Reading a minibinder interface, one mutation at a time

The target is the lipoprotein with Yx(FWY)xxD motif from Alphaproteobacteria.

Target sequence: MIKTFLLANLLLISAAPLANAAEDAGGAIKEVETAKGDVLADAKGMTLYTFDKDKNGEPACYDACARKWPPLLAAKGAEASGEFTLVKRHDGTLQWAHEGMPLYLFQNDAKPGDITGDGFGGVWHVAKD
Starting binder sequence, the first parent: PPPPTEEEKREFYREKFRPAVEEVKRAIRQGASPEEVEQLIMRFNGPMDADEVFYFMELVQEP

Structures and outcomes alike are computed, not measured: each verdict on binding reflects how a structure prediction model rated the modelled interface, and whether any design really binds is unknown.

1. In the parent, Glu6 on the binder's first helix forms a salt bridge with the target's Arg67, and its side chain hydrogen-bonds to the backbone of the target's Ala64 while resting against that residue. Glu38, on the second helix, packs against the target's Gly122. What happens with E6I/E38D?

Prediction: the design ranks far lower, so the parent stays. Ile6 still touches Ala64 but loses both polar links, and Asp38 only grazes Gly121 and Gly122. An uncharged side chain cannot pair with Arg67, which probably contributes, though the two mutations are not separated here.

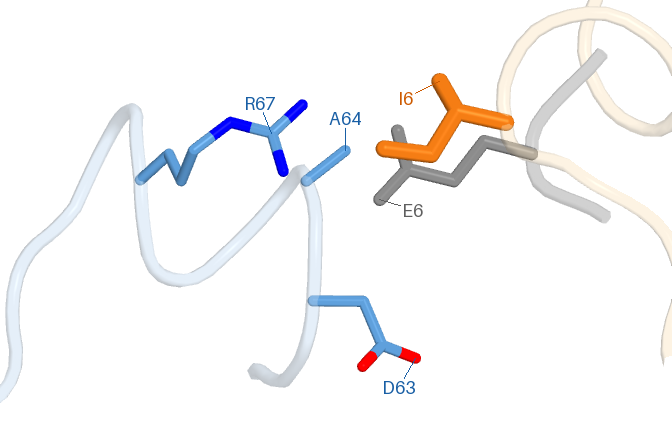
Close-up of E6I with the target's Asp63, Ala64 and Arg67; the old side chain is gray, the new one orange and the target's residues blue. Here and below, any dashes link polar atoms that lie close in one sampled model; a bond that most other predictions lack is treated as absent in the text.

2. Tyr55 sits on the third helix, where it makes only slight contact with the target's Ala64. How does Y55D fare?

Prediction: damaging, by a large margin, and the parent is kept. The model does not place Asp55 with confidence. A small charged side chain is a poor stand-in for a large aromatic one, but the slight contact that Tyr55 made does not by itself explain so big a drop.

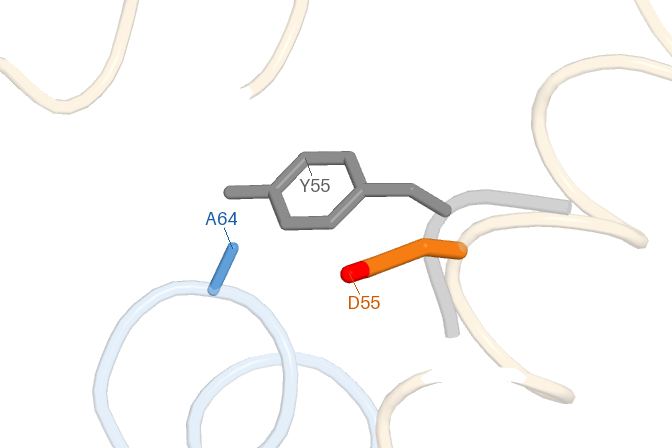
Close-up of Y55D, laid onto the parent's pose, with the target's Ala64.

3. Gln39, on the second helix, has no steady contact with the target. Does Q39E, which adds a negative charge, matter?

Prediction: tolerated, with computed binding about the same; the parent does not change. Glu39 has no steady target contact either, which fits a position that seems to lie outside the working interface.

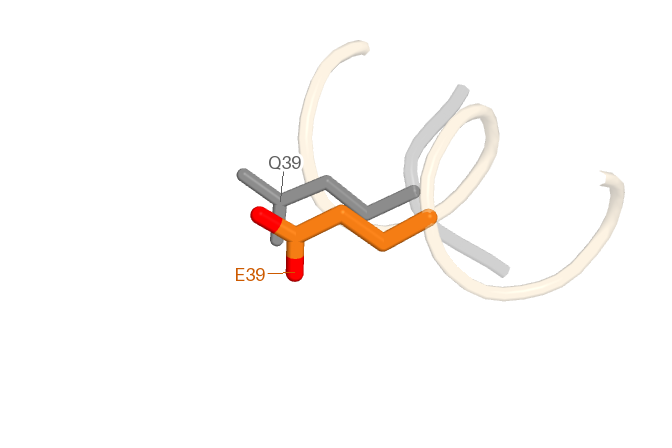
Close-up of Q39E; no target residue is close enough to be drawn.

4. Glu58, on the third helix, forms a salt bridge with the target's Lys68. Asp carries the same charge on a shorter side chain. Is E58D an even trade?

Prediction: no; predicted affinity falls steeply and Glu58 remains in the parent. Asp58 has no steady contact with the target, and the binder's Gln61 stops packing against the target's Phe120. The shorter side chain probably fails to reach Lys68.

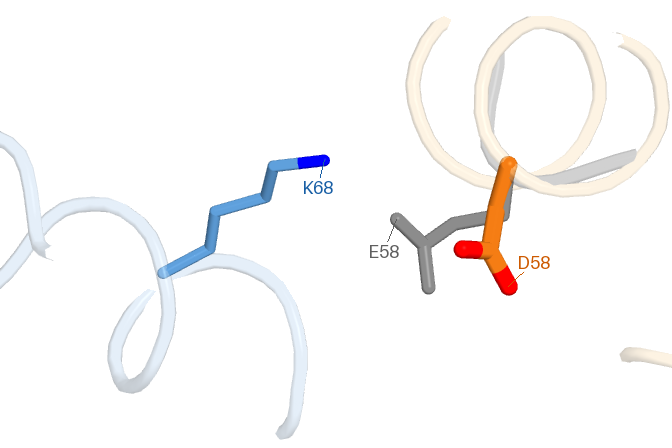
Close-up of E58D with the target's Lys68.

5. Ala50, near the start of the third helix, packs against the target's Phe51, Lys53 and Ala60. What does the larger, polar side chain of A50Q do there?

Prediction: the design ranks far below the parent, which is retained. Gln50 is not confidently placed, so its contacts cannot be read. Its added size and polarity probably suit this spot, beside Phe51 and Ala60, less well than a small nonpolar residue.

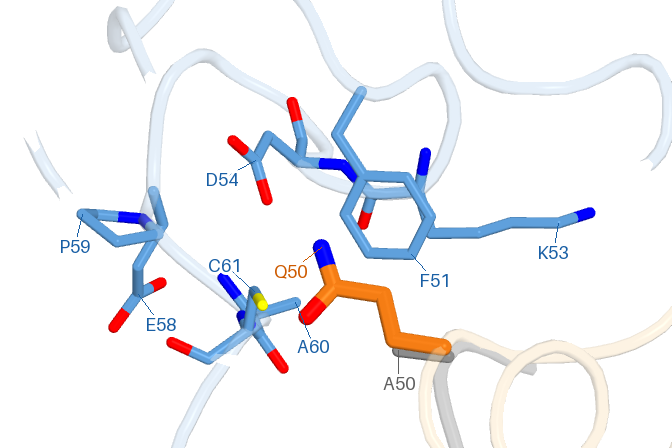
Close-up of A50Q, laid onto the parent's pose, with the target's Phe51, Lys53, Ala60 and neighboring residues.

6. Next comes a pair on the third helix, A50S/F54Y. Ala50 has the contacts just described, while Phe54 packs against the target's Ala64, Cys65 and Lys68. Each mutation adds a hydroxyl group. Can the interface absorb both?

Prediction: damaging, and strongly so; neither mutation is carried forward. The model is unsure where Ser50 and Tyr54 go. Extra polarity at nonpolar contacts may be the problem, but the pair does not show which mutation matters more.

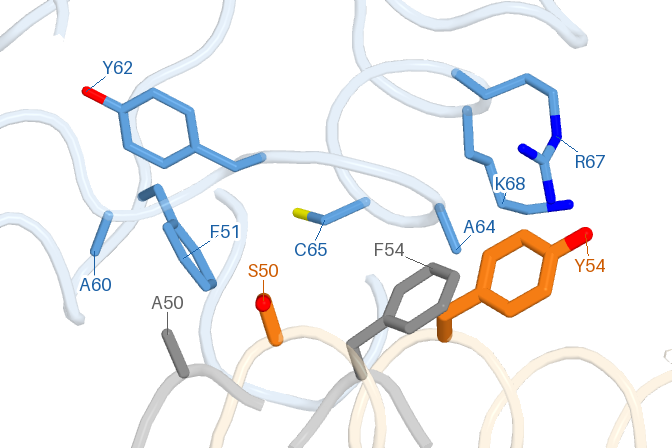
Close-up of A50S/F54Y with target residues including Phe51, Ala60, Ala64, Cys65 and Lys68.

7. Met48 lies in the loop before the third helix, and its backbone hydrogen-bonds to the target's Lys53. A backbone link need not depend on the side chain. So what becomes of M48D?

Prediction: computed binding goes down sharply, and Met48 stays in the parent. The backbone hydrogen bond survives, but the binder's Ala50 no longer packs against Lys53. Replacing a large nonpolar side chain with a charged one may disturb the loop; the contacts explain the result only in part.

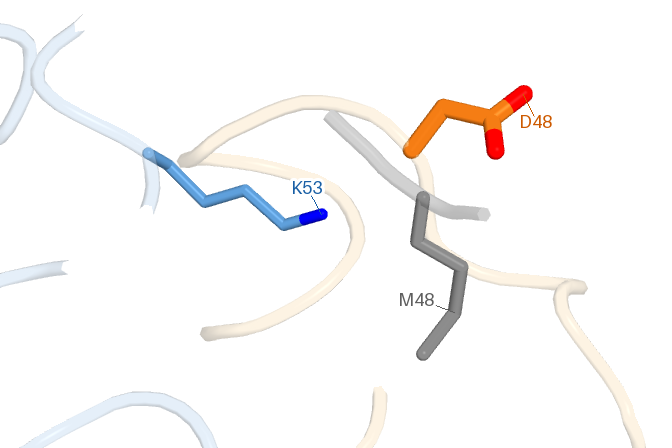
Close-up of M48D with the target's Lys53.

8. Val53, on the third helix, packs against the target's Lys53 and Val123. V53I/F54Y enlarges it slightly and, one residue along, gives Phe54 a hydroxyl group. Where does this design land?

Prediction: far below the parent, which carries on unchanged. Neither Ile53 nor Tyr54 is placed with confidence. The added polarity at residue 54 is a possible cause, but this pair alone cannot assign the loss to either mutation.

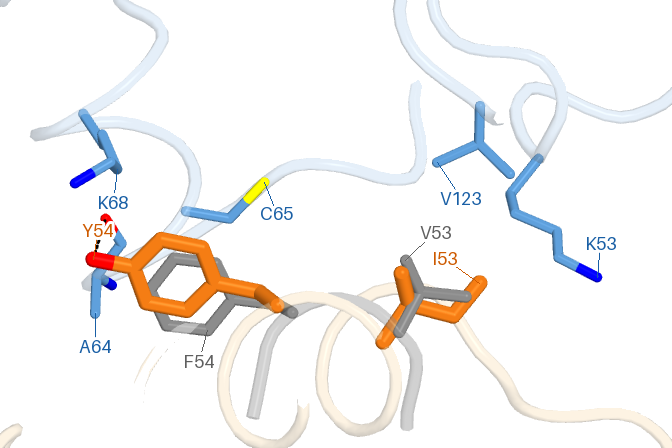
Close-up of V53I/F54Y with the target's Lys53, Ala64, Cys65, Lys68 and Val123.

9. Back on the first helix, E6Q keeps nearly the size of Glu6 but removes its charge. The parent's Glu6 has the salt bridge with the target's Arg67 and the hydrogen bond to the backbone of Ala64. Is a neutral copy good enough?

Prediction: the design ranks lower, a plain loss though not among the largest, and Glu6 is kept. Gln6 still packs against Ala64 and hydrogen-bonds to Arg67, but the salt bridge and the link to Ala64's backbone are gone. The missing charge is a likely reason.

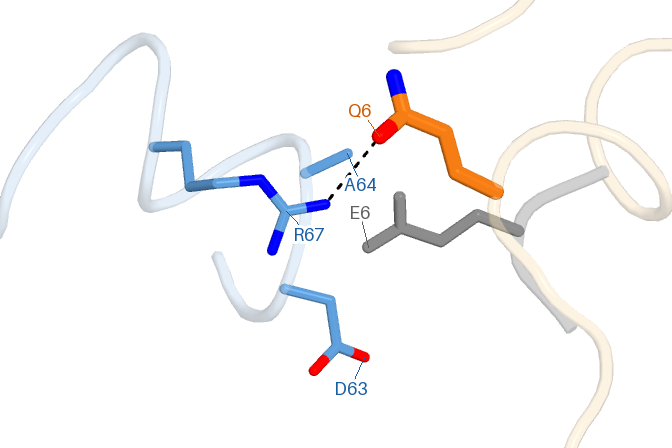
Close-up of E6Q with the target's Asp63, Ala64 and Arg67.

10. A50Q/F54Y puts two more polar side chains on the third helix, in place of Ala50 against the target's Phe51, Lys53 and Ala60, and Phe54 against Ala64, Cys65 and Lys68. What is the combined effect?

Prediction: predicted affinity falls by a large amount, and the parent holds. Neither new side chain gets a confident position. A50Q was strongly damaging alone, so it may account for much of this; the share owed to F54Y stays open.

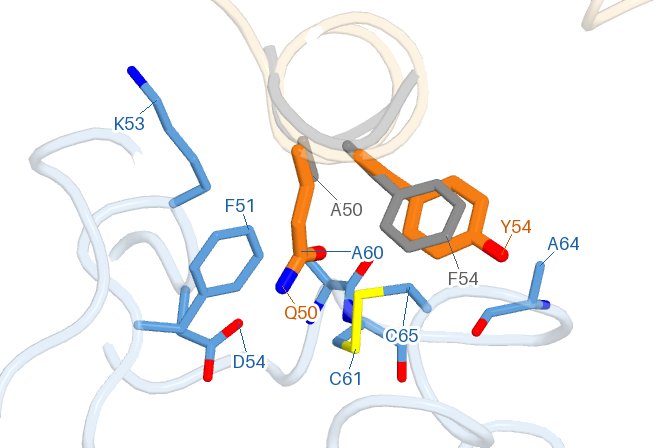
Close-up of A50Q/F54Y, laid onto the parent's pose, with target residues including Phe51, Lys53, Ala60, Ala64 and Cys65.

11. Glu38, on the second helix, packs against the target's Gly122 and has no charged partner there. What does E38Q, close in size but neutral, change?

Prediction: advantageous. The design ranks higher and becomes the new parent, now with Gln38. The listed contact is the same as before, packing against Gly122, so the contacts do not explain the gain.

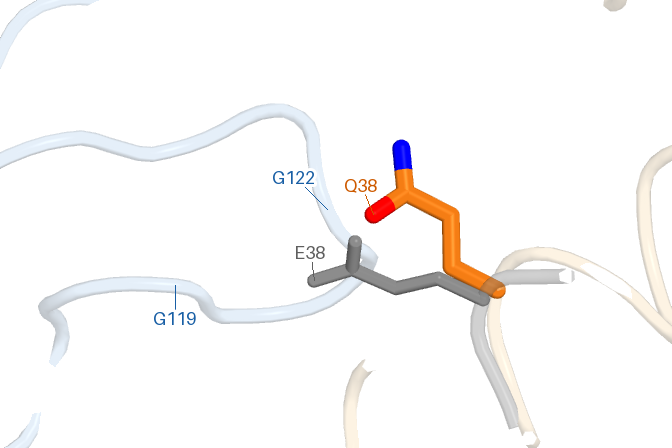
Close-up of E38Q with the target's Gly119 and Gly122.

12. P47D/V53I starts from that parent. Pro47, at the end of the second helix, has no steady target contact, and Val53 now only brushes the target's Lys53 and Val123. Does the pair help or hurt?

Prediction: computed binding goes up, and both mutations join the parent. Asp47 still touches nothing steadily, while Ile53 packs against the target's Phe51. Elsewhere, the side chain of Gln38 gains a hydrogen bond to the backbone of Gly119, Met42 packs against Gly122, and the backbone of Asn45 bonds to Lys53. Some contacts of Gln38, Ala50 and Gln61 are lost. Ile53's larger nonpolar surface may help, but the two mutations were not tested apart.

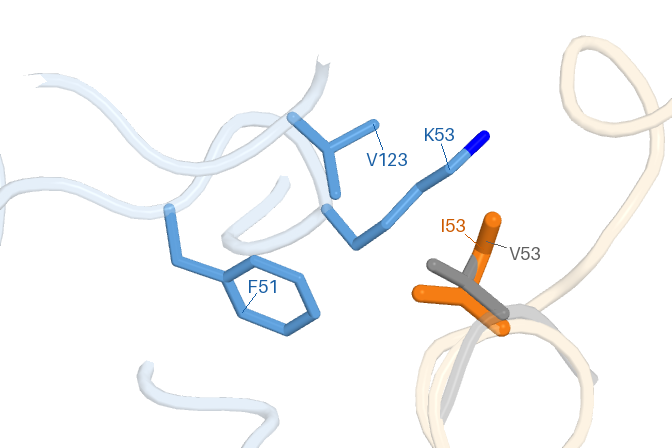
Close-up of V53I with the target's Phe51, Lys53 and Val123.

13. Asn45, late in the second helix, has two links in the present parent: its backbone hydrogen-bonds to the target's Lys53, and its side chain to the backbone of Gly121. N45V gives up that polar side chain. Is it a fair exchange?

Prediction: the design ranks higher, and Val45 enters the parent. Both listed hydrogen bonds disappear, and Val45 packs against the target's Val123 instead. Nonpolar contact between two valines probably outweighs the lost polar links.

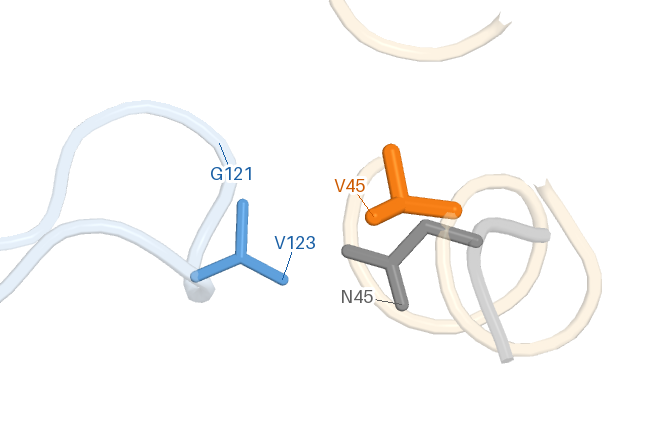
Close-up of N45V with the target's Gly121 and Val123.

14. In the parent, Ile53 packs against the target's Phe51, Lys53 and Val123, and Glu58 pairs with Lys68. I53W/E58F places a large aromatic residue at each position. Does more surface mean a better design?

Prediction: no, it ranks far lower, and the parent is unchanged. Trp53 does touch more of the target, adding Phe120, Gly121 and Trp124 and a side-chain hydrogen bond to the backbone of Gly121. Phe58, however, has no steady contact, and the contacts of Gln38 with Gly119 and Ile41 with Gly121 are lost. Losing the charge that pairs with Lys68 is a likely factor, though the pair leaves Trp53's part unresolved.

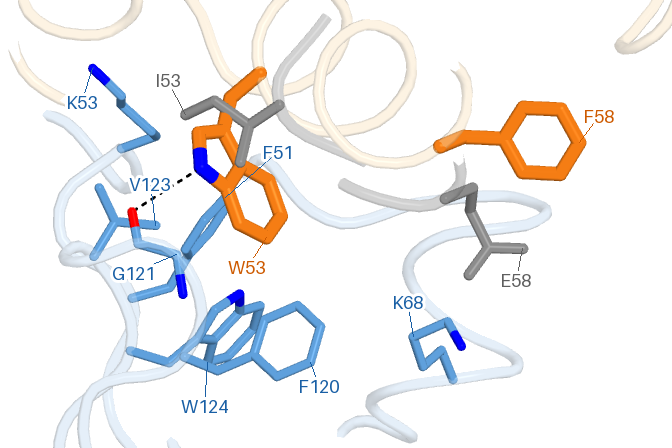
Close-up of I53W/E58F with target residues including Phe51, Lys53, Lys68, Phe120 and Trp124.

15. A50G/F54L trims two side chains on the third helix: Ala50, against the target's Phe51 and Ala60, and Phe54, against Ala64, Cys65 and Lys68. How much does the interface miss them?

Prediction: the design ranks lower, a plain loss, and the parent stays. Gly50 makes only marginal contact, and Leu54 keeps Ala64 and Lys68 but not Cys65. Glu6 and Gln61 also lose packing. Less nonpolar surface is a reasonable explanation, with the two mutations sharing the blame in unknown parts.

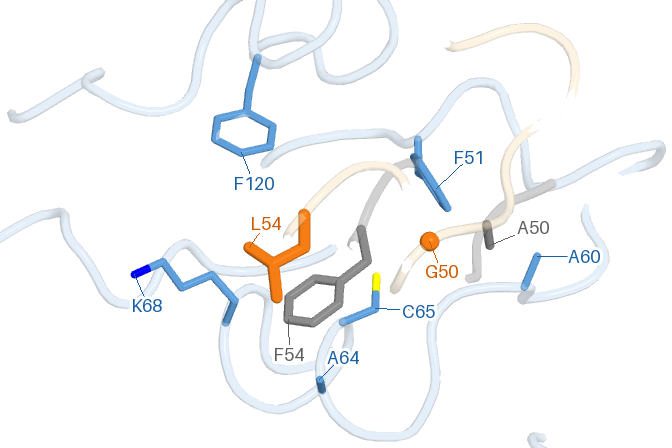
Close-up of A50G/F54L with the target's Phe51, Ala60, Ala64, Cys65, Lys68 and Phe120.

16. Met57, on the third helix, packs against the target's Phe120 and Gly121. Can an aromatic ring, M57F, do the same job?

Prediction: damaging, by a wide margin; Met57 remains. Phe57 keeps both contacts and adds Val123, yet Gln38 loses its hydrogen bond to Gly119 and Ile41 its packing on Gly121. The bulkier ring may upset these neighbors.

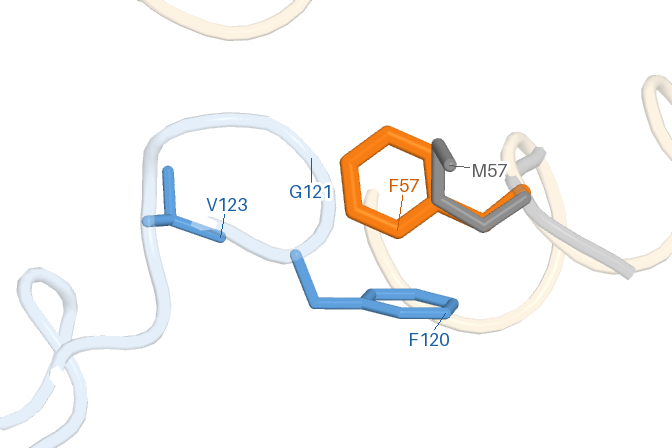
Close-up of M57F with the target's Phe120, Gly121 and Val123.

17. A50Y/M57Q makes one residue much larger and another polar. Ala50 packs against the target's Phe51 and Ala60, Met57 against Phe120 and Gly121. What follows?

Prediction: predicted affinity drops steeply, and the parent is retained. Neither new side chain is confidently placed. Tyr50 may be too bulky and Gln57 too polar, but the design cannot separate them.

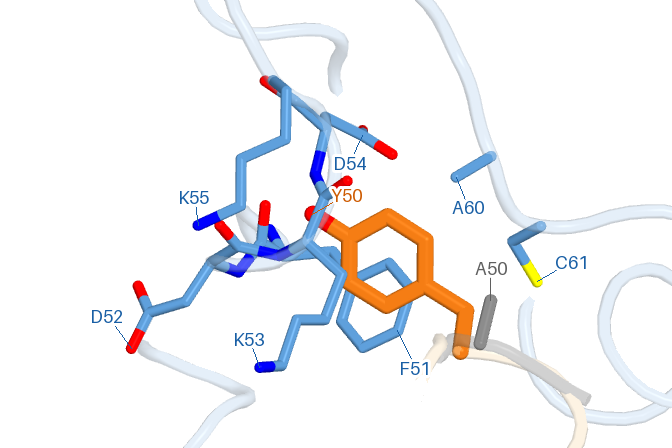
Close-up of A50Y, laid onto the parent's pose, with target residues including Phe51, Lys53 and Ala60.

18. Gln61, near the end of the third helix, packs against the target's Phe120. Q61E brings a negative charge close to Lys68. Is it worth having?

Prediction: tolerated, ranking about level with the parent, which keeps Gln61. Glu61 holds on to Phe120 and gains a salt bridge with Lys68. Since Glu58 already pairs with that lysine, a second negative charge may add little.

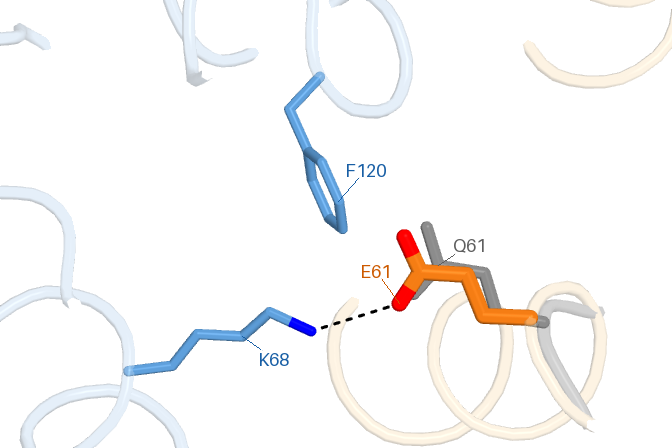
Close-up of Q61E with the target's Lys68 and Phe120.

19. M57H tests the Met57 position again, with a smaller, more polar ring facing the target's Phe120 and Gly121. Does it fit?

Prediction: the design ranks far lower, and the parent stands. His57 keeps both contacts and adds a side-chain hydrogen bond to the backbone of Gly121, but contacts made by Gln38, Ile41 and Gln61 are lost. Its polarity probably suits this nonpolar contact poorly.

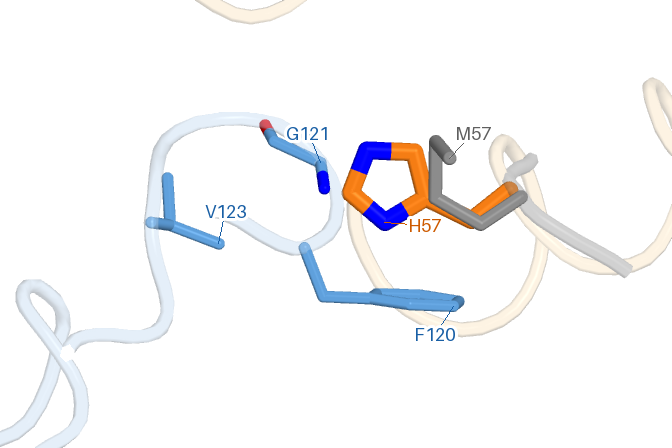
Close-up of M57H with the target's Phe120, Gly121 and Val123.

The best design overall is therefore the parent left standing, which carries E38Q, P47D, V53I and N45V and ranks far above the starting design.

Final binder sequence: PPPPTEEEKREFYREKFRPAVEEVKRAIRQGASPEEVQQLIMRFVGDMDADEIFYFMELVQEP

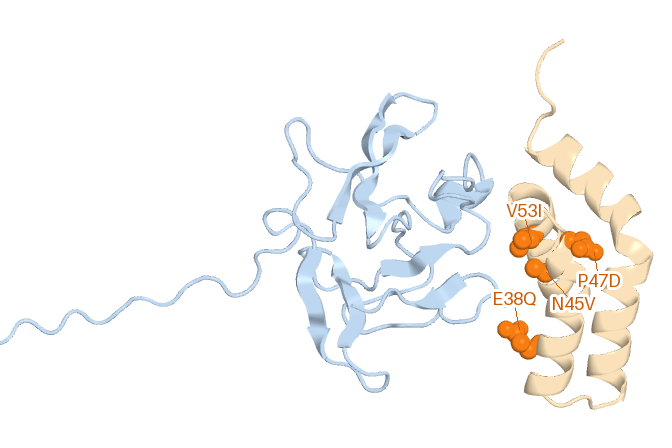
The whole final complex, with the target pale blue, the binder pale orange and the side chains that differ from the start shown as orange spheres.

What does this target want from a binder? The predictions favor a nonpolar third helix with charged residues at its edge. Position 50 favors small, nonpolar Ala: Gln fails alone, and Ser, Gly and Tyr appear only in losing pairs. Position 54 favors Phe, though Tyr and Leu were never tested alone. Position 57 favors flexible, nonpolar Met over Phe or His. At 53, Ile belongs to a winning pair, while Trp appears only in a losing one.

The target's basic residues call for acidic partners: Glu6 for Arg67 and Glu58 for Lys68. Charge alone is not enough at 58, where the shorter Asp fails. On the second helix, Val45 against Val123 and neutral Gln38 near the target's glycines are favored. Met48 and Tyr55 are best left alone, at least as far as Asp is concerned, while 39 and 61 accept either Gln or Glu.

What to avoid is polar or oversized side chains in the nonpolar contacts, and counting contacts as proof: several designs gain new ones and still rank far lower.